User: The target is a DUF3775 domain-containing protein from Pseudomonadota, or possibly one domain of it.

Target sequence: MAAVTHVCTIEHVAKMLDEDLEMLEAIAENDDNLSYGAIISIYTGSEEGITALTNDGIGELKDMLHDARRSPDAWHSFLKDFVADPDIIARVKENGPR

Starting nanobody, numbered sequentially along the chain: QVQLVESGGGLVQAGGSLRLSCAASGRTFSIYATGWFRQAPGKEREFVAAIRKIRGNTYYADSVKGRFTISRDNAKNTVYLQMNSLKPEDTAVYYCAALERYRKVHREESYDYWGQGTQVTVSS

Modelled complex:
């Protein structure tokens, strides 16, 4: 496992990838979706932690989303399996794949 | 088609180590990930570890994190499972499997090809 020297907050990753932030948060919330060491939780005291991703985690998201967008069937399957939250899925389906 | 052959199983004492190999042949360019599952007698087959082909991202079941390491040798089309600090509870038939799409690696239903399995027995 490579040493981690830089991380990006998930909010910044959503802007970088031009992706829906709540969708990315849903993906990150389930540890099974991303590889070991892809996600870092940053605690700032009494607040809930801030989710950040390593370069490996960002690359993994890119690969996941690229494959998911190969067809409408792949996109719908991806949303069910990796996002799961019906409110987020409904919103994202209304916008269509990008 | 893809064929998978496991090797490296055997009998080892608790605390010991084994390295399993999964050699792939055929249309190996179509593989997105390779995973290891195990099945103990009377139990359902369970996920152990997986590695994705493109970036080498790794995934582990909670029960093996820190003890098992999955890796790959692209030149040999072979995936390895290094198993350290083995426990009697790790006794099972270990299967390698490969999937051809970006699907969840923890689900056995995601996998398109399966090997025949190799027995690992960990004695007290």
């Amino acid at each position: 496992m490579a040493a981690v020297t830089h991380v990006c907050t998930i909010e910044h990753v959503a802007k970088m990838l031009d992706e829906d932030l709540e969708m990315l948060e849903a993906i990150a919330e389930n540890d099974d979706n991303l590889s070991y060491g892809a996600i870092i939780s940053i605690y700032t005291g009494s607040e809930e932690g801030i989710t950040a991703l390593t370069n490996d985690g960002i690359g993994e998201l890119k690969d996941m989303l690229h494959d998911a967008r190969r067809s409408p069937d792949a996109w719908h399957s991806f949303l069910k399996d990796f996002v799961a939250d019906p409110d987020i899925i409904a919103r994202v389906k209304e916008n269509g794949p990008r | 088609q893809v064929q998978l052959v496991e090797s490296g199983g055997g009998l080892v004492q608790a605390g010991g180590s084994l390295r399993l190999s999964c050699a792939a042949s055929g249309r190996t360019f179509s593989i997105y990930a390779t995973g290891w599952f195990r099945q103990a007698p009377g139990k359902e087959r369970e996920f152990v570890a997986a590695i994705r082909k493109i970036r080498g991202n790794t995934y582990y079941a909670d029960s093996v994190k820190g003890r098992f390491t999955i890796s790959r040798d692209n030149a040999k089309n072979t995936v390895y499972l290094q198993m350290n600090s083995l426990k009697p509870e790790d006794t099972a038939v270990y299967y390698c499997a490969a999937l051809e799409r970006y699907r969840k690696v923890h689900r056995e239903e995601s996998y398109d090809y399966w090997g025949q399995g190799t027995q690992v027995t960990v004695s007290s």

Expert: The structures and binding effects that follow may be plausible, but all are computed rather than measured.

User: What does K104R do in the binder's CDR3?

Expert: The predicted effect is negative. K104 hydrogen-bonds to the target's N33 and D81 backbone and rests against its F82. With arginine, the complex has no reliable pose. The charge is unchanged, so the larger, flatter tip may be a poor fit.

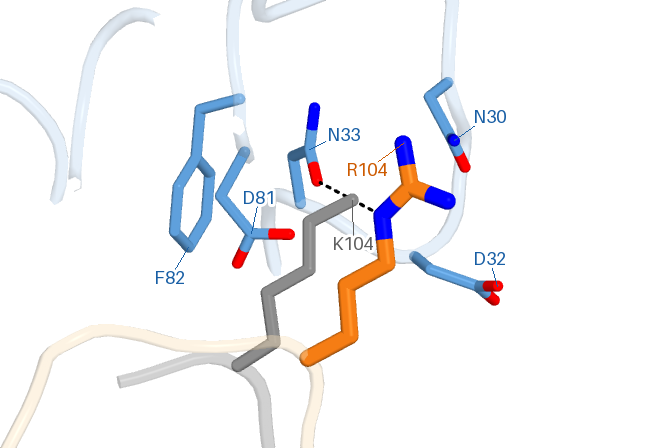
K104R beside target N33, D81 and F82, with the old side chain gray, the new one orange and target residues blue. Throughout, dashed lines are the polar contacts of just the one model drawn; some don't hold up in repeat predictions, and the text doesn't count them.

User: And R107K, in the same loop?

Expert: It is predicted to be harmless, with no gain either. R107 forms a salt bridge with target D81, while the shorter lysine makes no lasting contact, so that bridge seems dispensable. The starting design remains the running best.

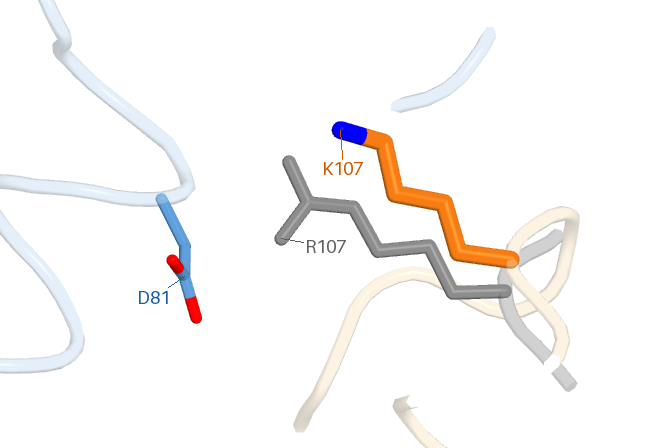
R107K near target D81.

User: What about R101Q, also in CDR3?

Expert: The modelled interaction gets stronger. The binder's R101 lies against target R70, putting positive charges close together. Neutral glutamine only grazes R70 and probably relieves the repulsion. This candidate becomes the running best.

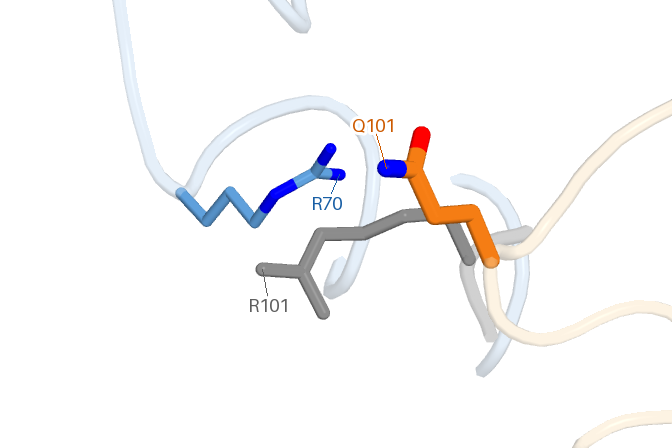
R101Q next to target R70.

User: How does Y59L fare in CDR2?

Expert: It is strongly disfavored by the calculation. The binder's Y59 lies against target L34 and S35 and hydrogen-bonds to target E60. Leucine has neither a flat ring nor a polar group, which may be why no convincing pose emerges.

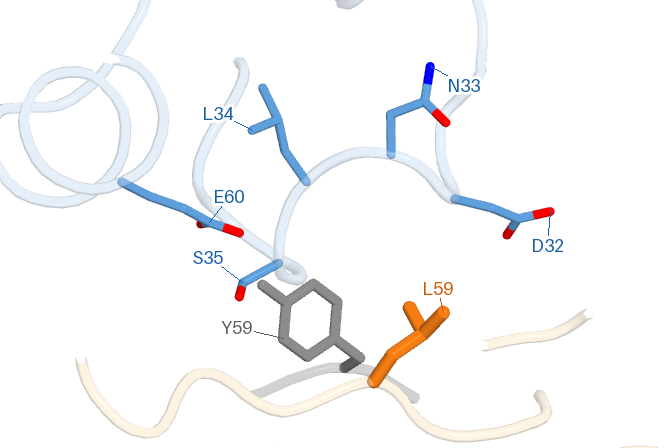
Y59L with target L34, S35 and E60.

User: What happens with H106R in CDR3?

Expert: The predicted effect is neutral. Arginine sits against target D32, as histidine does. The binder's R107 gains a salt bridge to D32, while its R55 stops packing against target D63. These shifts may offset each other, and H106 stays.

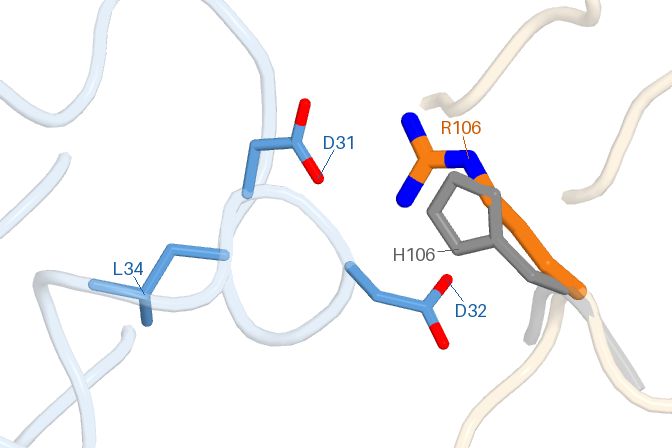
H106R near target D31, D32 and L34.

User: What does K104W do?

Expert: The modelled interaction gets much weaker. In the running best, K104 has its earlier contacts plus a salt bridge to target D32. Tryptophan gives up that charge and adds a rigid bulk that the site probably cannot accommodate, and the pose becomes uncertain.

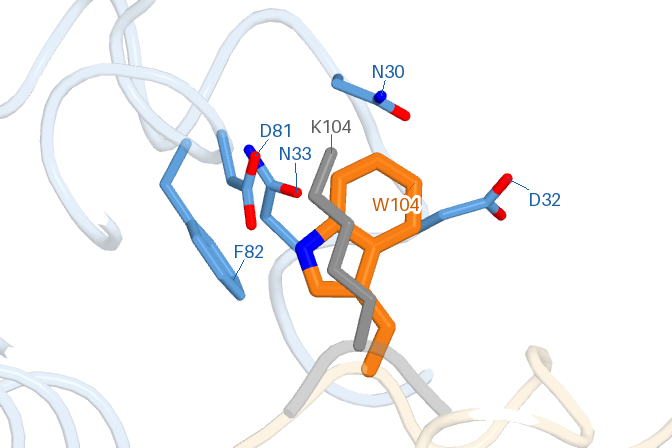
K104W among target D32, N33, D81 and F82.

User: And T58Y in CDR2, together with K104E?

Expert: The pair is predicted to be very harmful. The binder's T58 makes a backbone-to-backbone hydrogen bond with target Y36, which tyrosine could in principle keep, but no dependable pose remains. Glutamate at 104 would face the target's acidic D32 and D81, making it the likelier cause, though neither substitution is tested alone.

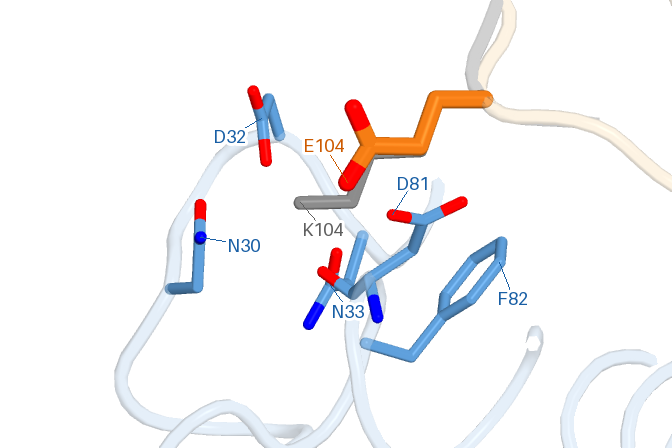
K104E laid onto the earlier design's pose, near target D32, N33, D81 and F82.

User: What about N57H with Y59W?

Expert: The calculation strongly disfavors this candidate and cannot place it with confidence. The binder's N57 hydrogen-bonds to target S35 and touches S35 and E60, the same patch that Y59 uses. Enlarging both CDR2 side chains may crowd it, but their effects cannot be separated.

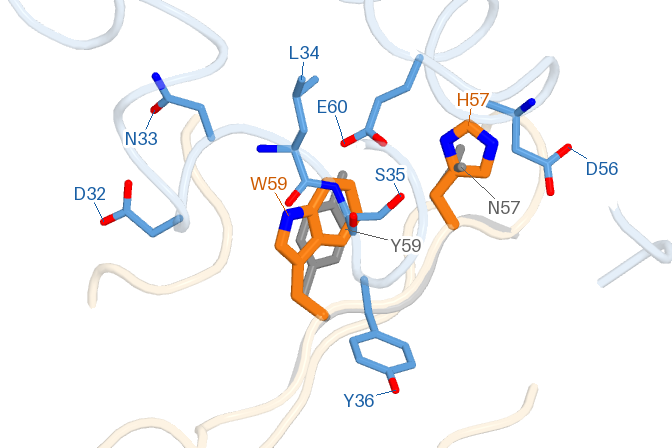
N57H and Y59W laid onto the earlier design's pose, around target L34, S35 and E60.

User: How do R55K and Y59K do together?

Expert: Their predicted effect is strongly negative, and the pose is unresolved. R55, in CDR2, lies along the target helix at G59 and D63, hydrogen-bonding to the G59 backbone and forming a salt bridge with D63. Lysine keeps the charge but offers fewer ways to hydrogen-bond. The binder also loses its ring at 59, so either substitution could be responsible.

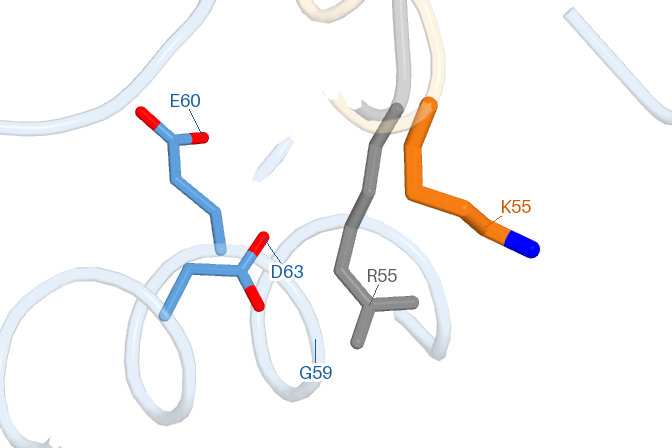
R55K laid onto the earlier design's pose, beside target G59, E60 and D63.

User: What is the outcome for K104F?

Expert: A much weaker modelled interaction. Phenylalanine might seem a natural partner for target F82, but it cannot reproduce lysine's polar bonds to target D32, N33 and D81. No reliable pose is found, suggesting that hydrophobic contact is not enough here.

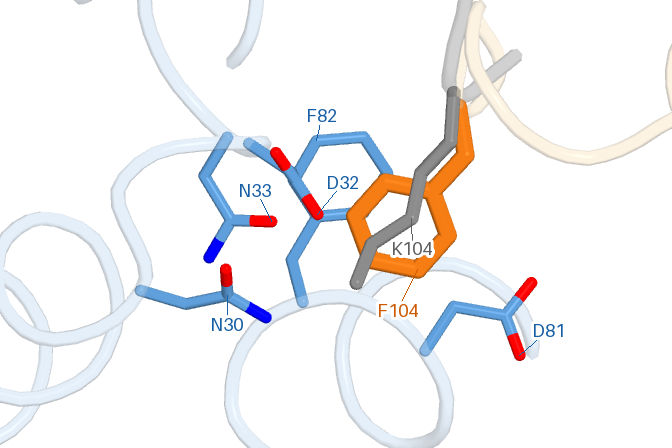
K104F with target D32, N33, D81 and F82.

User: And T58F?

Expert: The calculation neither favors nor disfavors it. The backbone hydrogen bond to target Y36 survives, and the new ring leans on Y36, but the binder's framework residue K65 loses its own contact there. This looks like an even trade, and the running best keeps T58.

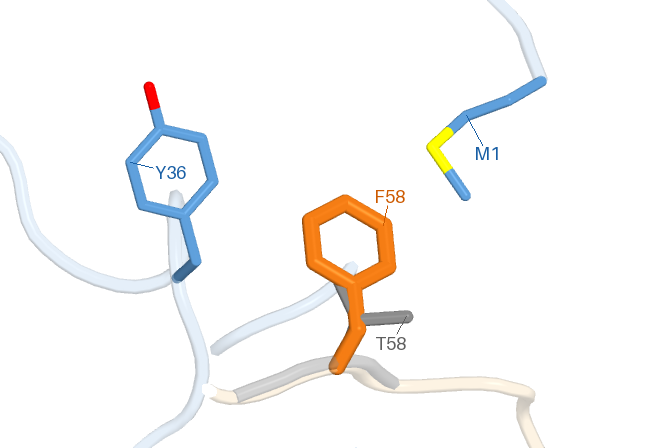
T58F near target M1 and Y36.

User: What does Q101L do?

Expert: It is predicted to be very harmful, leaving no trustworthy pose. Q101 hardly reaches target R70, so the contacts do not explain a loss this large. Leucine also avoids the repulsion, so neutrality alone is insufficient. A polar side chain may suit the loop better.

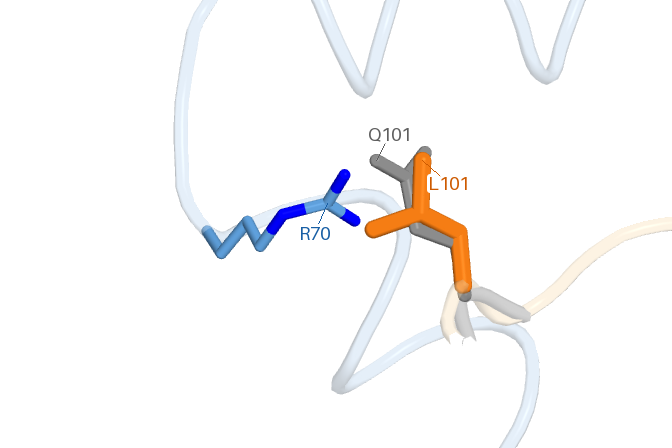
Q101L laid onto the earlier design's pose, near target R70.

User: How about Y59V?

Expert: The predicted effect is sharply negative. Short, branched valine cannot hydrogen-bond to target E60 and probably covers L34 and S35 poorly. As with leucine, the binder has no convincing placement.

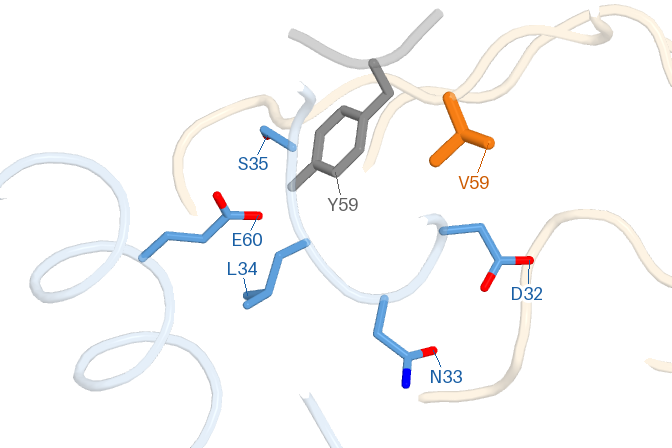
Y59V beside target L34, S35 and E60.

User: And Y59S combined with K104S?

Expert: The modelled interaction weakens greatly, with no settled pose. Serine is polar, but probably too short to reach target E60 from binder position 59, or target N33 and D81 from position 104. Both positions are sensitive on their own, so the loss cannot be assigned to either.

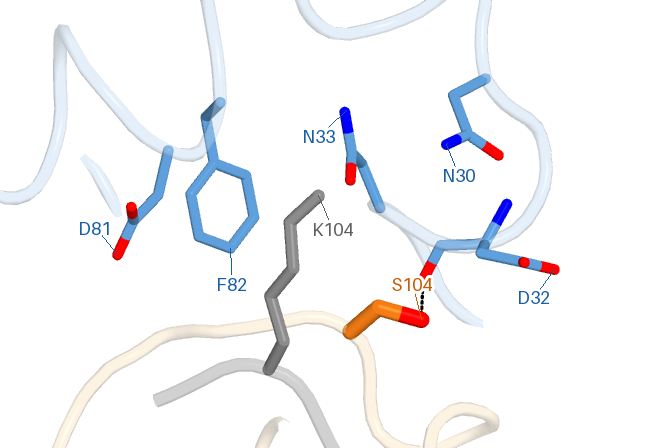
K104S near target D32, N33, D81 and F82.

User: What happens with T58A?

Expert: This substitution is favored by the calculation. The hydrogen bond to target Y36 uses the backbone, so alanine keeps it, while the binder's K65 loses contact with Y36. These contacts do not account for the gain, but threonine's side chain appears unnecessary. The running best now carries A58 and Q101.

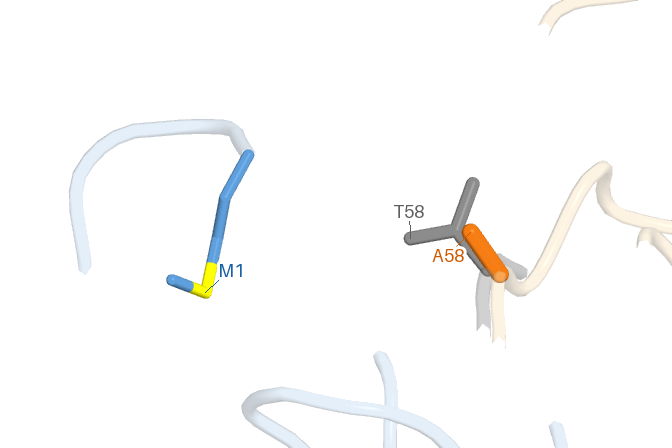
T58A near target M1.

User: What about R55G with Y102W in CDR3?

Expert: Together they are predicted to be very harmful. Glycine gives up R55's contacts with target G59 and D63, including the salt bridge. The binder's Y102 lies across target D63, M64, D67 and F82, and tryptophan keeps all but F82. Losing the arginine looks the greater cost, though this candidate cannot establish that.

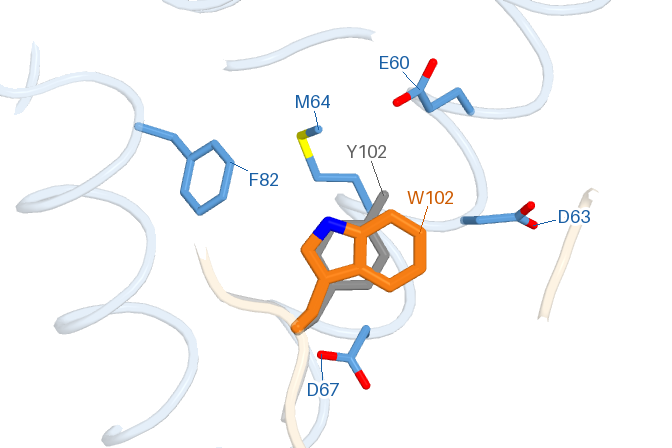
Y102W against target D63, M64, D67 and F82.

User: How does Y59H fare?

Expert: The calculation strongly disfavors it. Histidine has a ring and can hydrogen-bond, but it is shorter than tyrosine and, in this setting, may not hold target L34, S35 and E60 as well. The pose is uncertain, and the running best keeps Y59.

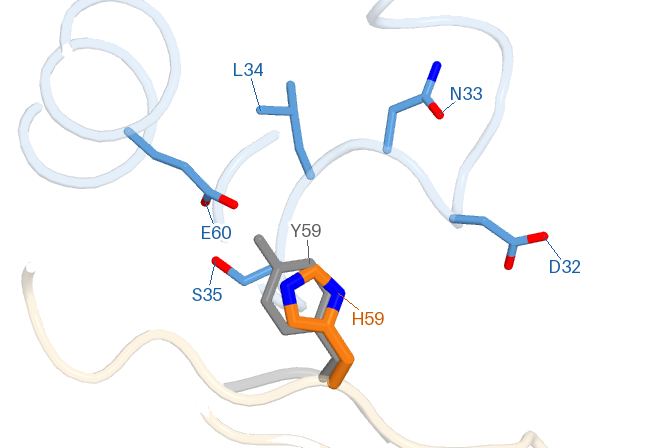
Y59H near target L34, S35 and E60.

User: And A58R together with Y59H?

Expert: The pair is predicted to be helpful and becomes the running best. R58 keeps the backbone bond to target Y36, H59 takes over tyrosine's packing against target L34 and S35 and its hydrogen bond to E60, and the binder's K65 touches Y36 again. Since Y59H alone is disfavored, R58 appears to make histidine workable, though the contacts do not show how. A58R is not tested alone, so whether histidine adds anything is unknown.

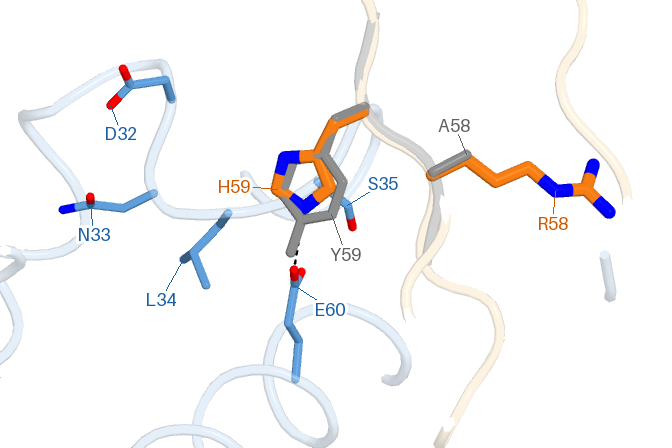
A58R and Y59H with target L34, S35 and E60.

User: Which design is best overall?

Expert: That candidate, which carries T58R, Y59H and R101Q relative to the start. Its predicted interaction is much stronger than the starting nanobody's, with moderate confidence in the modelled interface.

Its sequence is: QVQLVESGGGLVQAGGSLRLSCAASGRTFSIYATGWFRQAPGKEREFVAAIRKIRGNRHYADSVKGRFTISRDNAKNTVYLQMNSLKPEDTAVYYCAALEQYRKVHREESYDYWGQGTQVTVSS

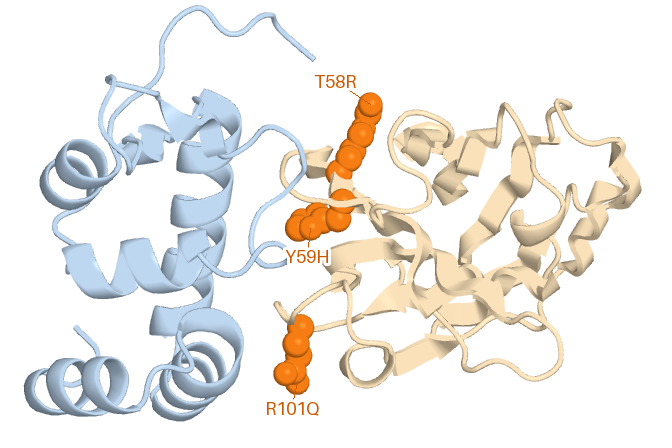
The whole final complex, with the target pale blue, the binder pale orange and side chains that differ from the start as orange spheres.

User: What does this target want from a binder?

Expert: The predictions favor well-placed basic and polar side chains against a largely acidic surface. In CDR3, they favor lysine at 104, reaching target N33, D81 and F82, over arginine or large aromatics. At 101, beside target R70, they favor neutral, polar glutamine over arginine or leucine. Binder positions 106 and 107 are more forgiving, at least toward the basic replacements tried.

In CDR2, the predictions favor a ring at 59 that can cover target L34 and S35 and hydrogen-bond to E60: tyrosine, or histidine when R58 accompanies it. Aliphatic residues there are best avoided. Position 58 binds target Y36 through its backbone and accepts varied side chains.

The modelled interface also rests on the binder's R55 pairing with target D63, N57 bonding to target S35, and Y102 lying across target M64 and F82. These are changed only in pairs, always unfavorably, so keeping them is the cautious reading of the predictions.